Nanobody variants against a bacterial four helix bundle protein

Target, a four helix bundle protein from bacteria: MNDLKDRTKKFALDVIRLCAQFPKSPEFQIITRQLMRSATSVAANYRAACRGKSKADFISKLSTVEEEADESLLWLEMLIELSQKAIPELRRLENEAQQLVAIMVSSKKTARGGDKGRP

Starting nanobody binder: QVQLQESGGGLVQPGGSLRLSCAASGFTVRGYLMSWVRQAPGEGREWVSSISAGRGYTWYADSVKGRFTIARDNVKNTLYLLMDSLKSDDTAVYYCAKLTVDYEAGAGFYWGQGTQVTVSS

Modelled complex:
């Protein structure tokens, strides 16, 4: 059950493909570089979290994933504001970044409780 | 053991409505992030909507905002997807999904078997 390894990898690849579509002007170059870095870090750090040796290590690495997903969200928001036309893929990836943040928050809570049901 | 059983799918005309249900056992729906995901013929799975544990914050894919509502009934331990203003593009198998977490295996989702929604005239 490790859907998130594939999902975070797909997110990173989709971001890379998206970023190739923007102008090479300085403002887009700066933002797309940062977005590609943070998005690929989401995938890499989630993969590292799955190789964690303890619950505490897993939770710590998920915090890094959460931070990188939230940073990716910021860059996607900036691209939305700078774009002169609607780009459906950009909106989709913004929503995906939001979901990844929520998933990491929820996953840390679940891991801390160790409980599969409500108290 | 965890079980998810979707129901409520069917054939409906454009503009119609459906309510999908996901009966859960082996866990309390309120305690976990729950999602609806769909898969149209020949396509990958597409996220539709989620509801968070506890307070129940909800969010939606752009393609369904304003038309679909995710909800849960904690007494019946059931997740719902209320679908209004259905379009042909909504034709898919709809899956209920529960967030699962194991620090040794990572996070993922447990999936139900799905229910078919077909929107055609």

All structures were computed models of target and binder, and all binding outcomes were predictions, not measurements.

Round 1. The binder's mutations were G to W at position 54 and G to H at position 106. G54 had no stable target contact, while G106 grazed target N2, Y46, C50 and F58. Predicted binding deteriorated versus the starting sequence, which remained the parent. No reliable binding arrangement emerged; either glycine may have allowed a loop shape that a large side chain disturbed.

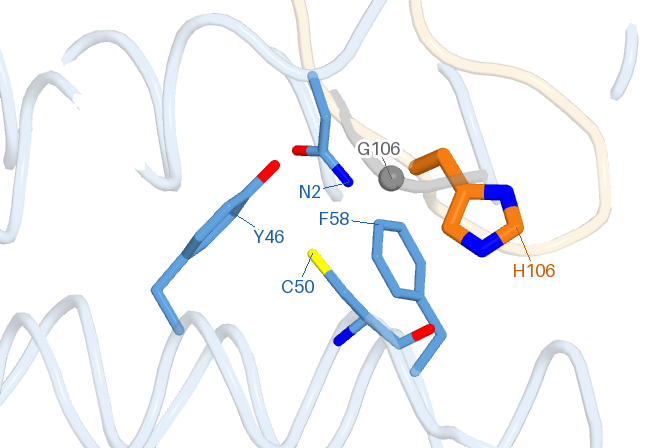
G (gray) to H (orange) at position 106, overlaid on the parent's pose, with target N2, Y46, C50 and F58 (blue). In every panel, a dashed line is a polar contact in that particular model; the discussion ignores those that don't recur across predictions.

Round 2. CDR3 received D to K at position 102 and A to P at position 107. D102 had brushed target F58, and A107's backbone had hydrogen-bonded to target Y46. In summary, the pair was a predicted setback. The binder could not be placed with confidence, perhaps because of the charge reversal or proline's constraint on the backbone.

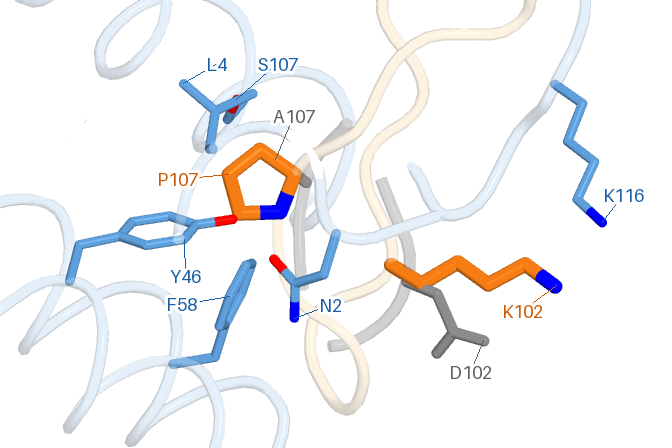
D to K at position 102 and A to P at position 107, overlaid on the parent's pose, with target L4, Y46 and F58.

Round 3. The mutations were R to Y at position 30 and Y to L at position 103. R30 had rested against target R118, and Y103 against target S54, K55 and F58. With both, affinity was expected to fall. The modelled complex was uncertain; losing an aromatic partner for target F58 was one possible cause.

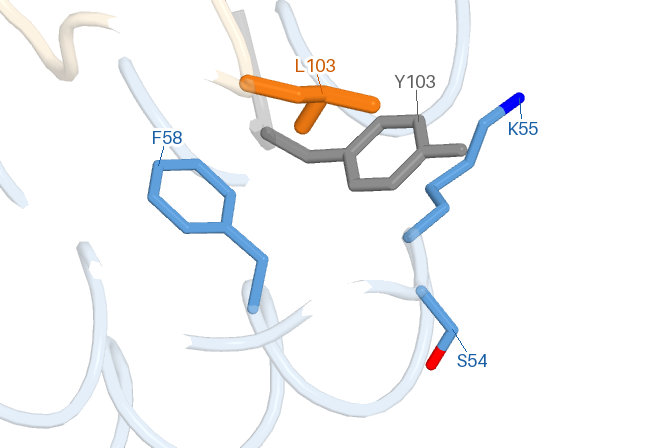
Y to L at position 103, with target S54, K55 and F58.

Round 4. The single mutation was L to Y at position 33 in CDR1, where leucine had contacted target S106. Predicted binding went up sharply, and this variant became the parent sequence. Y33 hydrogen-bonded to target R7 and Q99, lay against Q99, A102 and I103, and made a backbone hydrogen bond to S106. The binder shifted: its W59 traded target A102 for N95, Q99 and a hydrogen bond to Q98, while its F109 lost target D3 and I103. Tyrosine probably suited this patch by covering nonpolar helix surface while reaching polar neighbours.

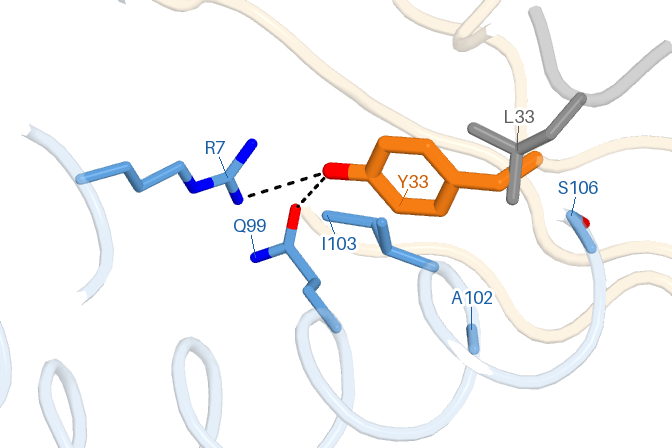
L to Y at position 33, with target R7, Q99, A102, I103 and S106.

Round 5. This round combined W to E at position 59 with T to A at position 100. W59, in CDR2, had covered target N95, Q98 and Q99, hydrogen-bonding to Q98; T100 had skimmed target T110. Together the mutations greatly lowered predicted affinity. No dependable pose remained, plausibly because glutamate could not replace tryptophan's broad face, though the two effects were not separated.

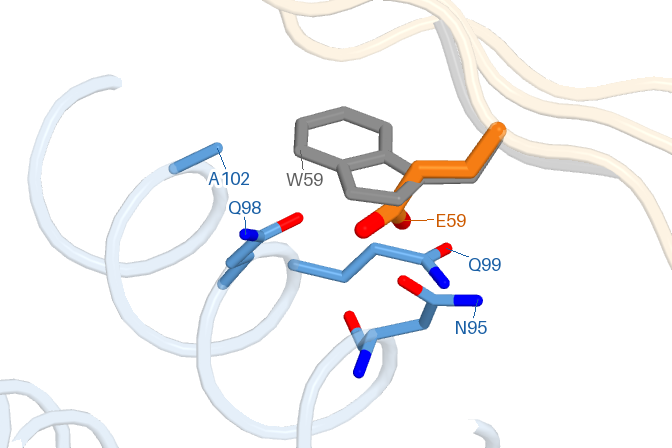
W to E at position 59, overlaid on the parent's pose, with target N95, Q98, Q99 and A102.

Round 6. The mutation was Y to I at position 33, replacing the residue that engaged target R7, Q99, A102, I103 and S106. Computed binding deteriorated steeply versus the parent sequence. The interface was unresolved. Short, branched isoleucine presumably lacked both the ring's reach and its hydrogen-bonding hydroxyl.

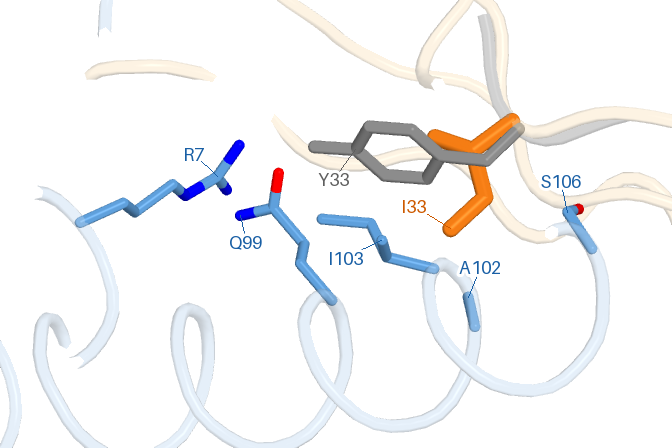
Y to I at position 33, overlaid on the parent's pose, with target R7, Q99 and I103.

Round 7. The binder took Y to F at position 33 and Y to D at position 103. Y33 had hydrogen-bonded to target R7 and Q99; Y103 had lain along target S54, K55 and F58, bonding to the backbone of K53. The prediction amounted to a large setback. No trustworthy pose emerged, and the missing hydroxyl at 33, the missing ring at 103, or both could have been responsible.

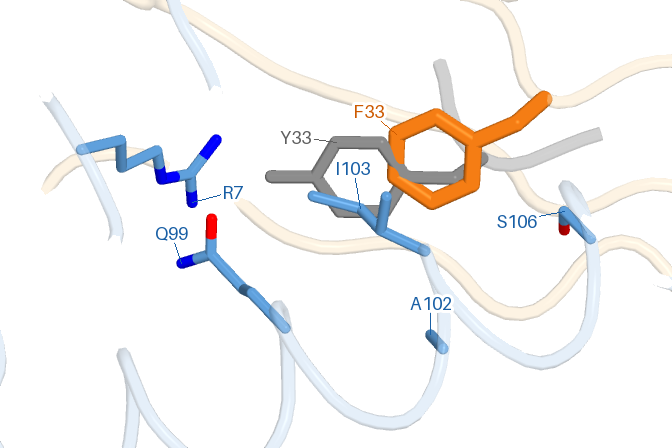
Y to F at position 33, with target R7, Q99, A102, I103 and S106.

Round 8. The mutation was S to N at position 50 in CDR2, where serine had hydrogen-bonded to target Q99. With asparagine there, affinity was predicted to fall. N50 kept that bond, but the binder moved, and its Y33 lost the hydrogen bonds to target R7 and Q99. New packing, including binder W47 against target R7, apparently did not compensate. The larger side chain may have crowded Y33 away from its partners.

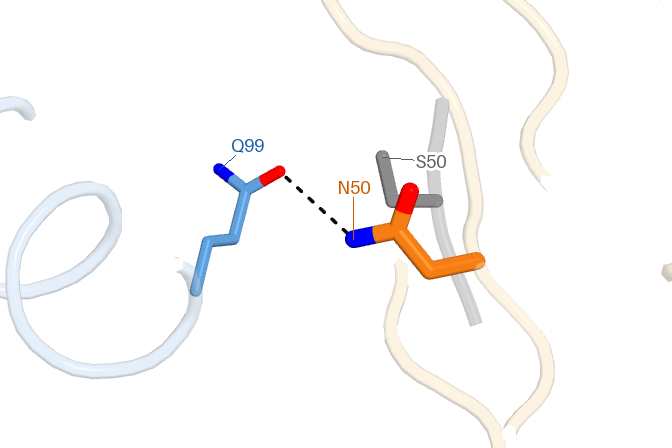
S to N at position 50, with target Q99.

Round 9. The mutations were F to Y at position 27 and Y to E at position 103. F27 had lightly touched target D115 and R118, while Y103 had engaged target K53, S54, K55 and F58. Modelled binding went down sharply. The binder's placement was uncertain. Any attraction between glutamate and those lysines may have been a poor substitute for the ring, although position 27 could also have contributed.

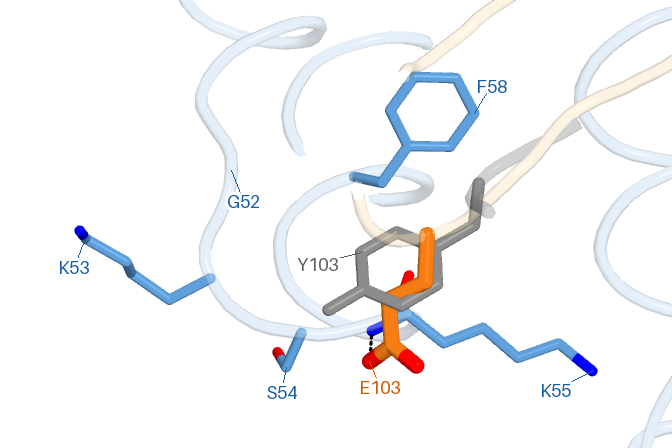
Y to E at position 103, with target K53, S54, K55 and F58.

Round 10. Y to W at position 33 replaced the binder's hydrogen-bonding partner for target R7 and Q99. The mutation lowered predicted affinity. W33 covered target Q99, A102, I103 and S106 but made no hydrogen bonds, and in the shifted complex binder W59 lost its bond to target Q98. A larger ring seemed to preserve packing without reproducing tyrosine's polar fit.

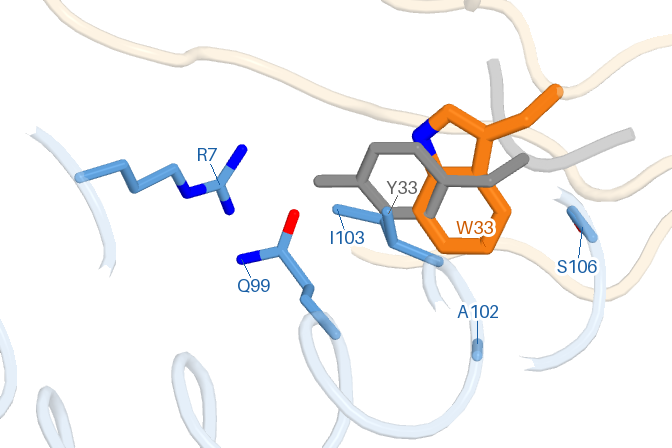
Y to W at position 33, with target R7, Q99, A102, I103 and S106.

Round 11. This round paired Y to Q at position 33 with A to M at position 97. Y33 had bridged target R7 and the helix bearing Q99; A97 had no consistent target contact. Predicted binding deteriorated greatly versus the parent sequence. No contacts could be assigned reliably. Glutamine may have offered too little packing surface, or methionine may have disturbed the base of CDR3.

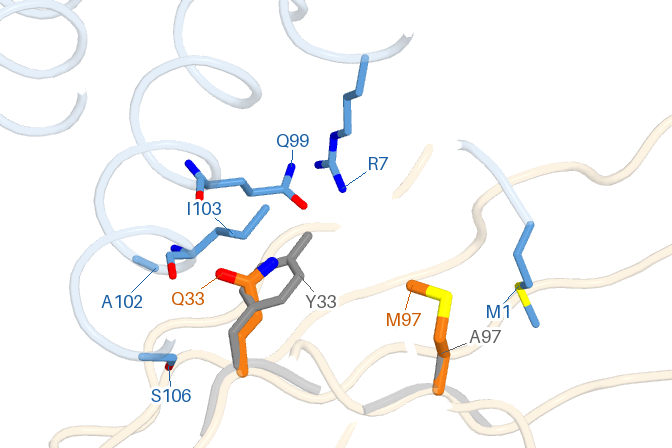
Y to Q at position 33 and A to M at position 97, overlaid on the parent's pose, with target M1, R7 and Q99.

Round 12. The mutations were Y to F at position 33 and T to P at position 100. Y33 had hydrogen-bonded to target R7 and Q99, and T100 had grazed target T110. Overall, this was a major predicted setback. The complex was poorly defined. A second loss with phenylalanine hinted that the hydroxyl mattered, but proline could also have distorted CDR3.

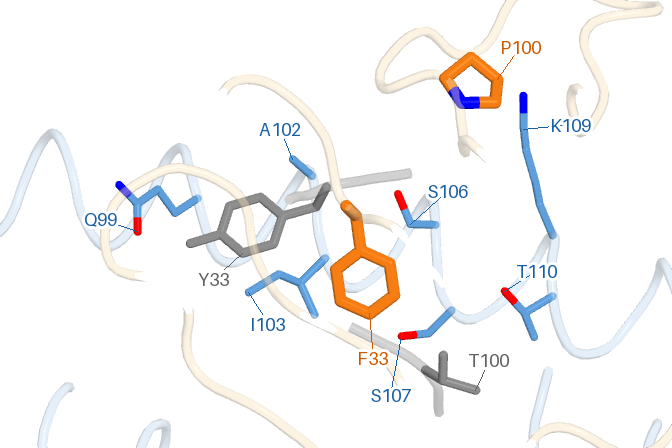
Y to F at position 33 and T to P at position 100, with target Q99, I103 and T110.

Round 13. The mutation was Y to D at position 33, where the ring had covered target Q99, A102 and I103. With aspartate, affinity was expected to fall steeply. No convincing arrangement was found, probably because a short, charged side chain suited the nonpolar part of this patch poorly.

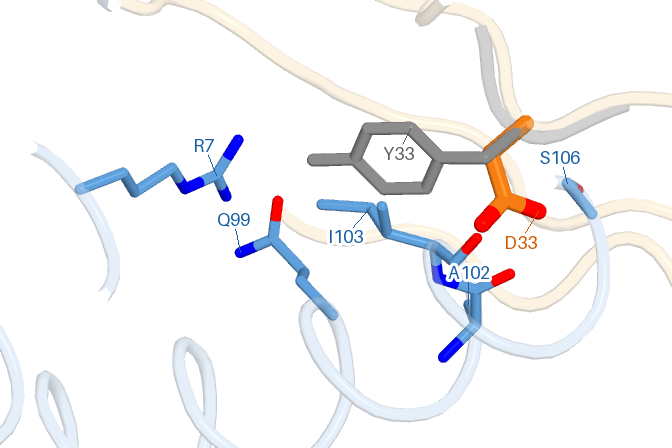
Y to D at position 33, overlaid on the parent's pose, with target Q99, A102 and I103.

Round 14. The binder received Y to F at position 32 and S to D at position 52. Y32 had leaned on target D115, and S52 had brushed target A102. Predicted binding went up, and both mutations joined the parent sequence. F32 and D52 kept those same contacts, while binder W59 regained target A102. The contacts did not clearly explain the gain or show which mutation produced it.

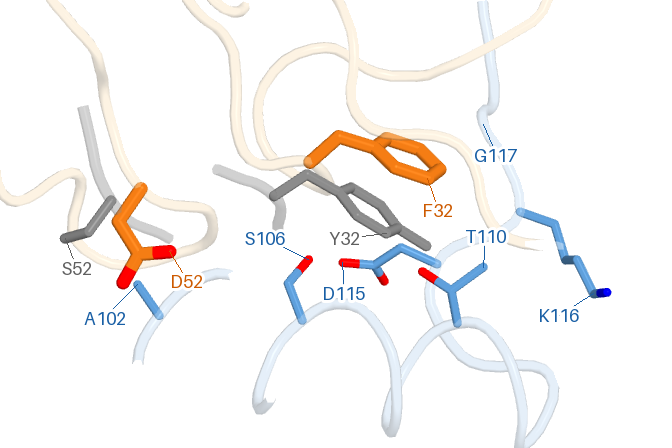
Y to F at position 32 and S to D at position 52, with target A102, S106 and D115.

Round 15. CDR3 took L to M at position 99 and Y to Q at position 103. L99 had contacted target I103, and Y103 target S54, K55 and F58. The pair lowered computed affinity by a wide margin. The pose was unreliable; two flexible side chains may have fitted less snugly than the leucine and ring they replaced.

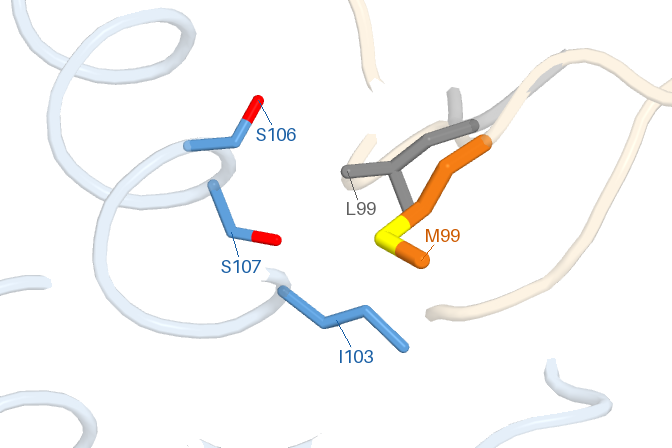
L to M at position 99, overlaid on the parent's pose, with target I103, S106 and S107.

Round 16. The mutations were Y to D at position 103 and F to W at position 109. Y103 had rested on target S54, K55 and F58, and F109 on target L4. Modelled binding deteriorated severely versus the parent sequence. No clear complex emerged. Lost aromatic packing at 103 and crowding at 109 were both plausible causes.

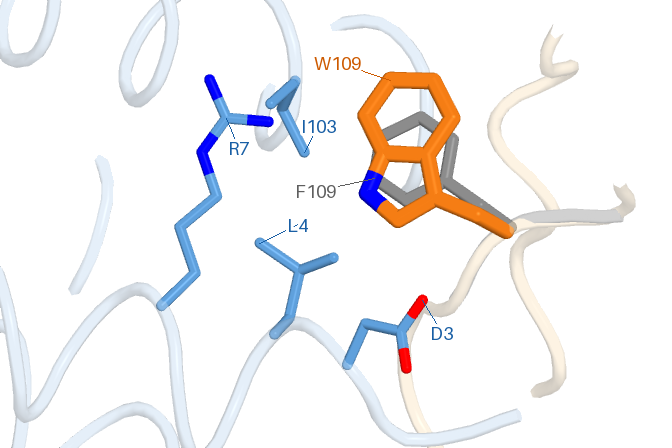
F to W at position 109, overlaid on the parent's pose, with target D3, L4, R7 and I103.

Round 17. CDR3 received L to I at position 99 and A to I at position 107. L99 had contacted target I103; A107 had touched target L4 and hydrogen-bonded through its backbone to target Y46. The result was a predicted improvement, and both mutations were kept. Both isoleucines retained those contacts, with binder I99 adding target S107, and binder I107 adding packing against target Y46, L62, I103, M104 and S107. Binder G31 and F32 reached target K109, although binder Y33 lost its bond to target R7. Filling a largely hydrophobic hollow from position 107 was a likely reason, but neither mutation was tested alone.

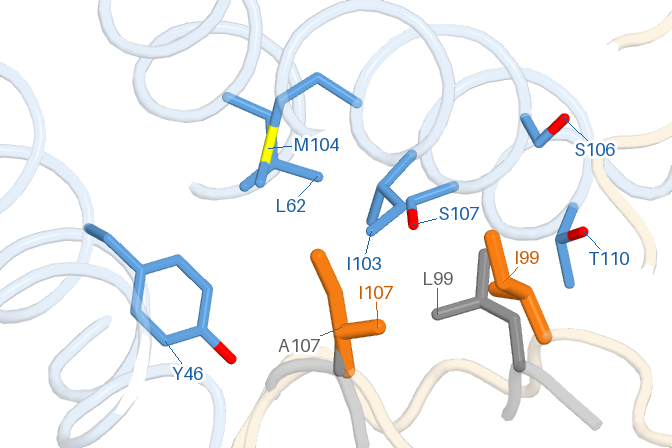
L to I at position 99 and A to I at position 107, with target Y46, L62, I103, M104 and S107.

The best design carried the mutations of rounds 4, 14 and 17 and was predicted to bind far better than the start: QVQLQESGGGLVQPGGSLRLSCAASGFTVRGFYMSWVRQAPGEGREWVSSIDAGRGYTWYADSVKGRFTIARDNVKNTLYLLMDSLKSDDTAVYYCAKITVDYEAGIGFYWGQGTQVTVSS

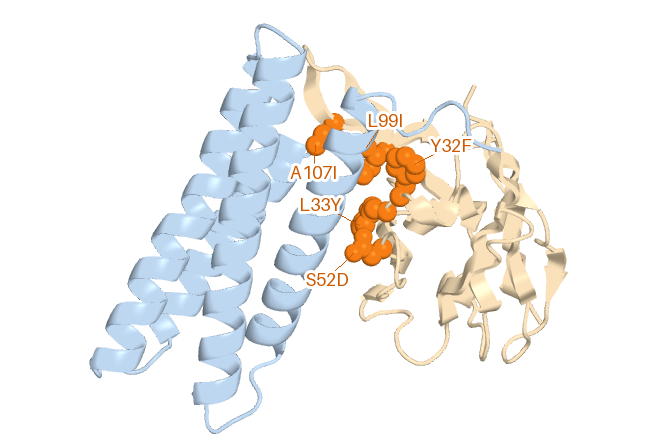
The whole final complex, with the target pale blue, the binder pale orange and side chains differing from the start as orange spheres.

The predictions favored a binder that covered the target helix from N95 to A111. The clearest preference was tyrosine at binder position 33, with a ring against target A102 and I103 and a hydrogen bond to Q99. Leucine, isoleucine, tryptophan and aspartate each ranked lower there. Nearby, binder position 50 favored small serine over asparagine.

The other preferences rested on paired mutations and were less certain. They pointed to tryptophan at binder position 59 against target N95, Q98 and Q99, tyrosine at 103 against target K55 and F58, and branched hydrophobic side chains at 99 and 107. Binder F32 and D52 were favored together, for unclear reasons. The predictions argued against trading the rings at binder positions 33, 59 and 103 for smaller or charged side chains and, more tentatively, against proline at 100 or 107 and bulky replacements for the glycines at 54 and 106.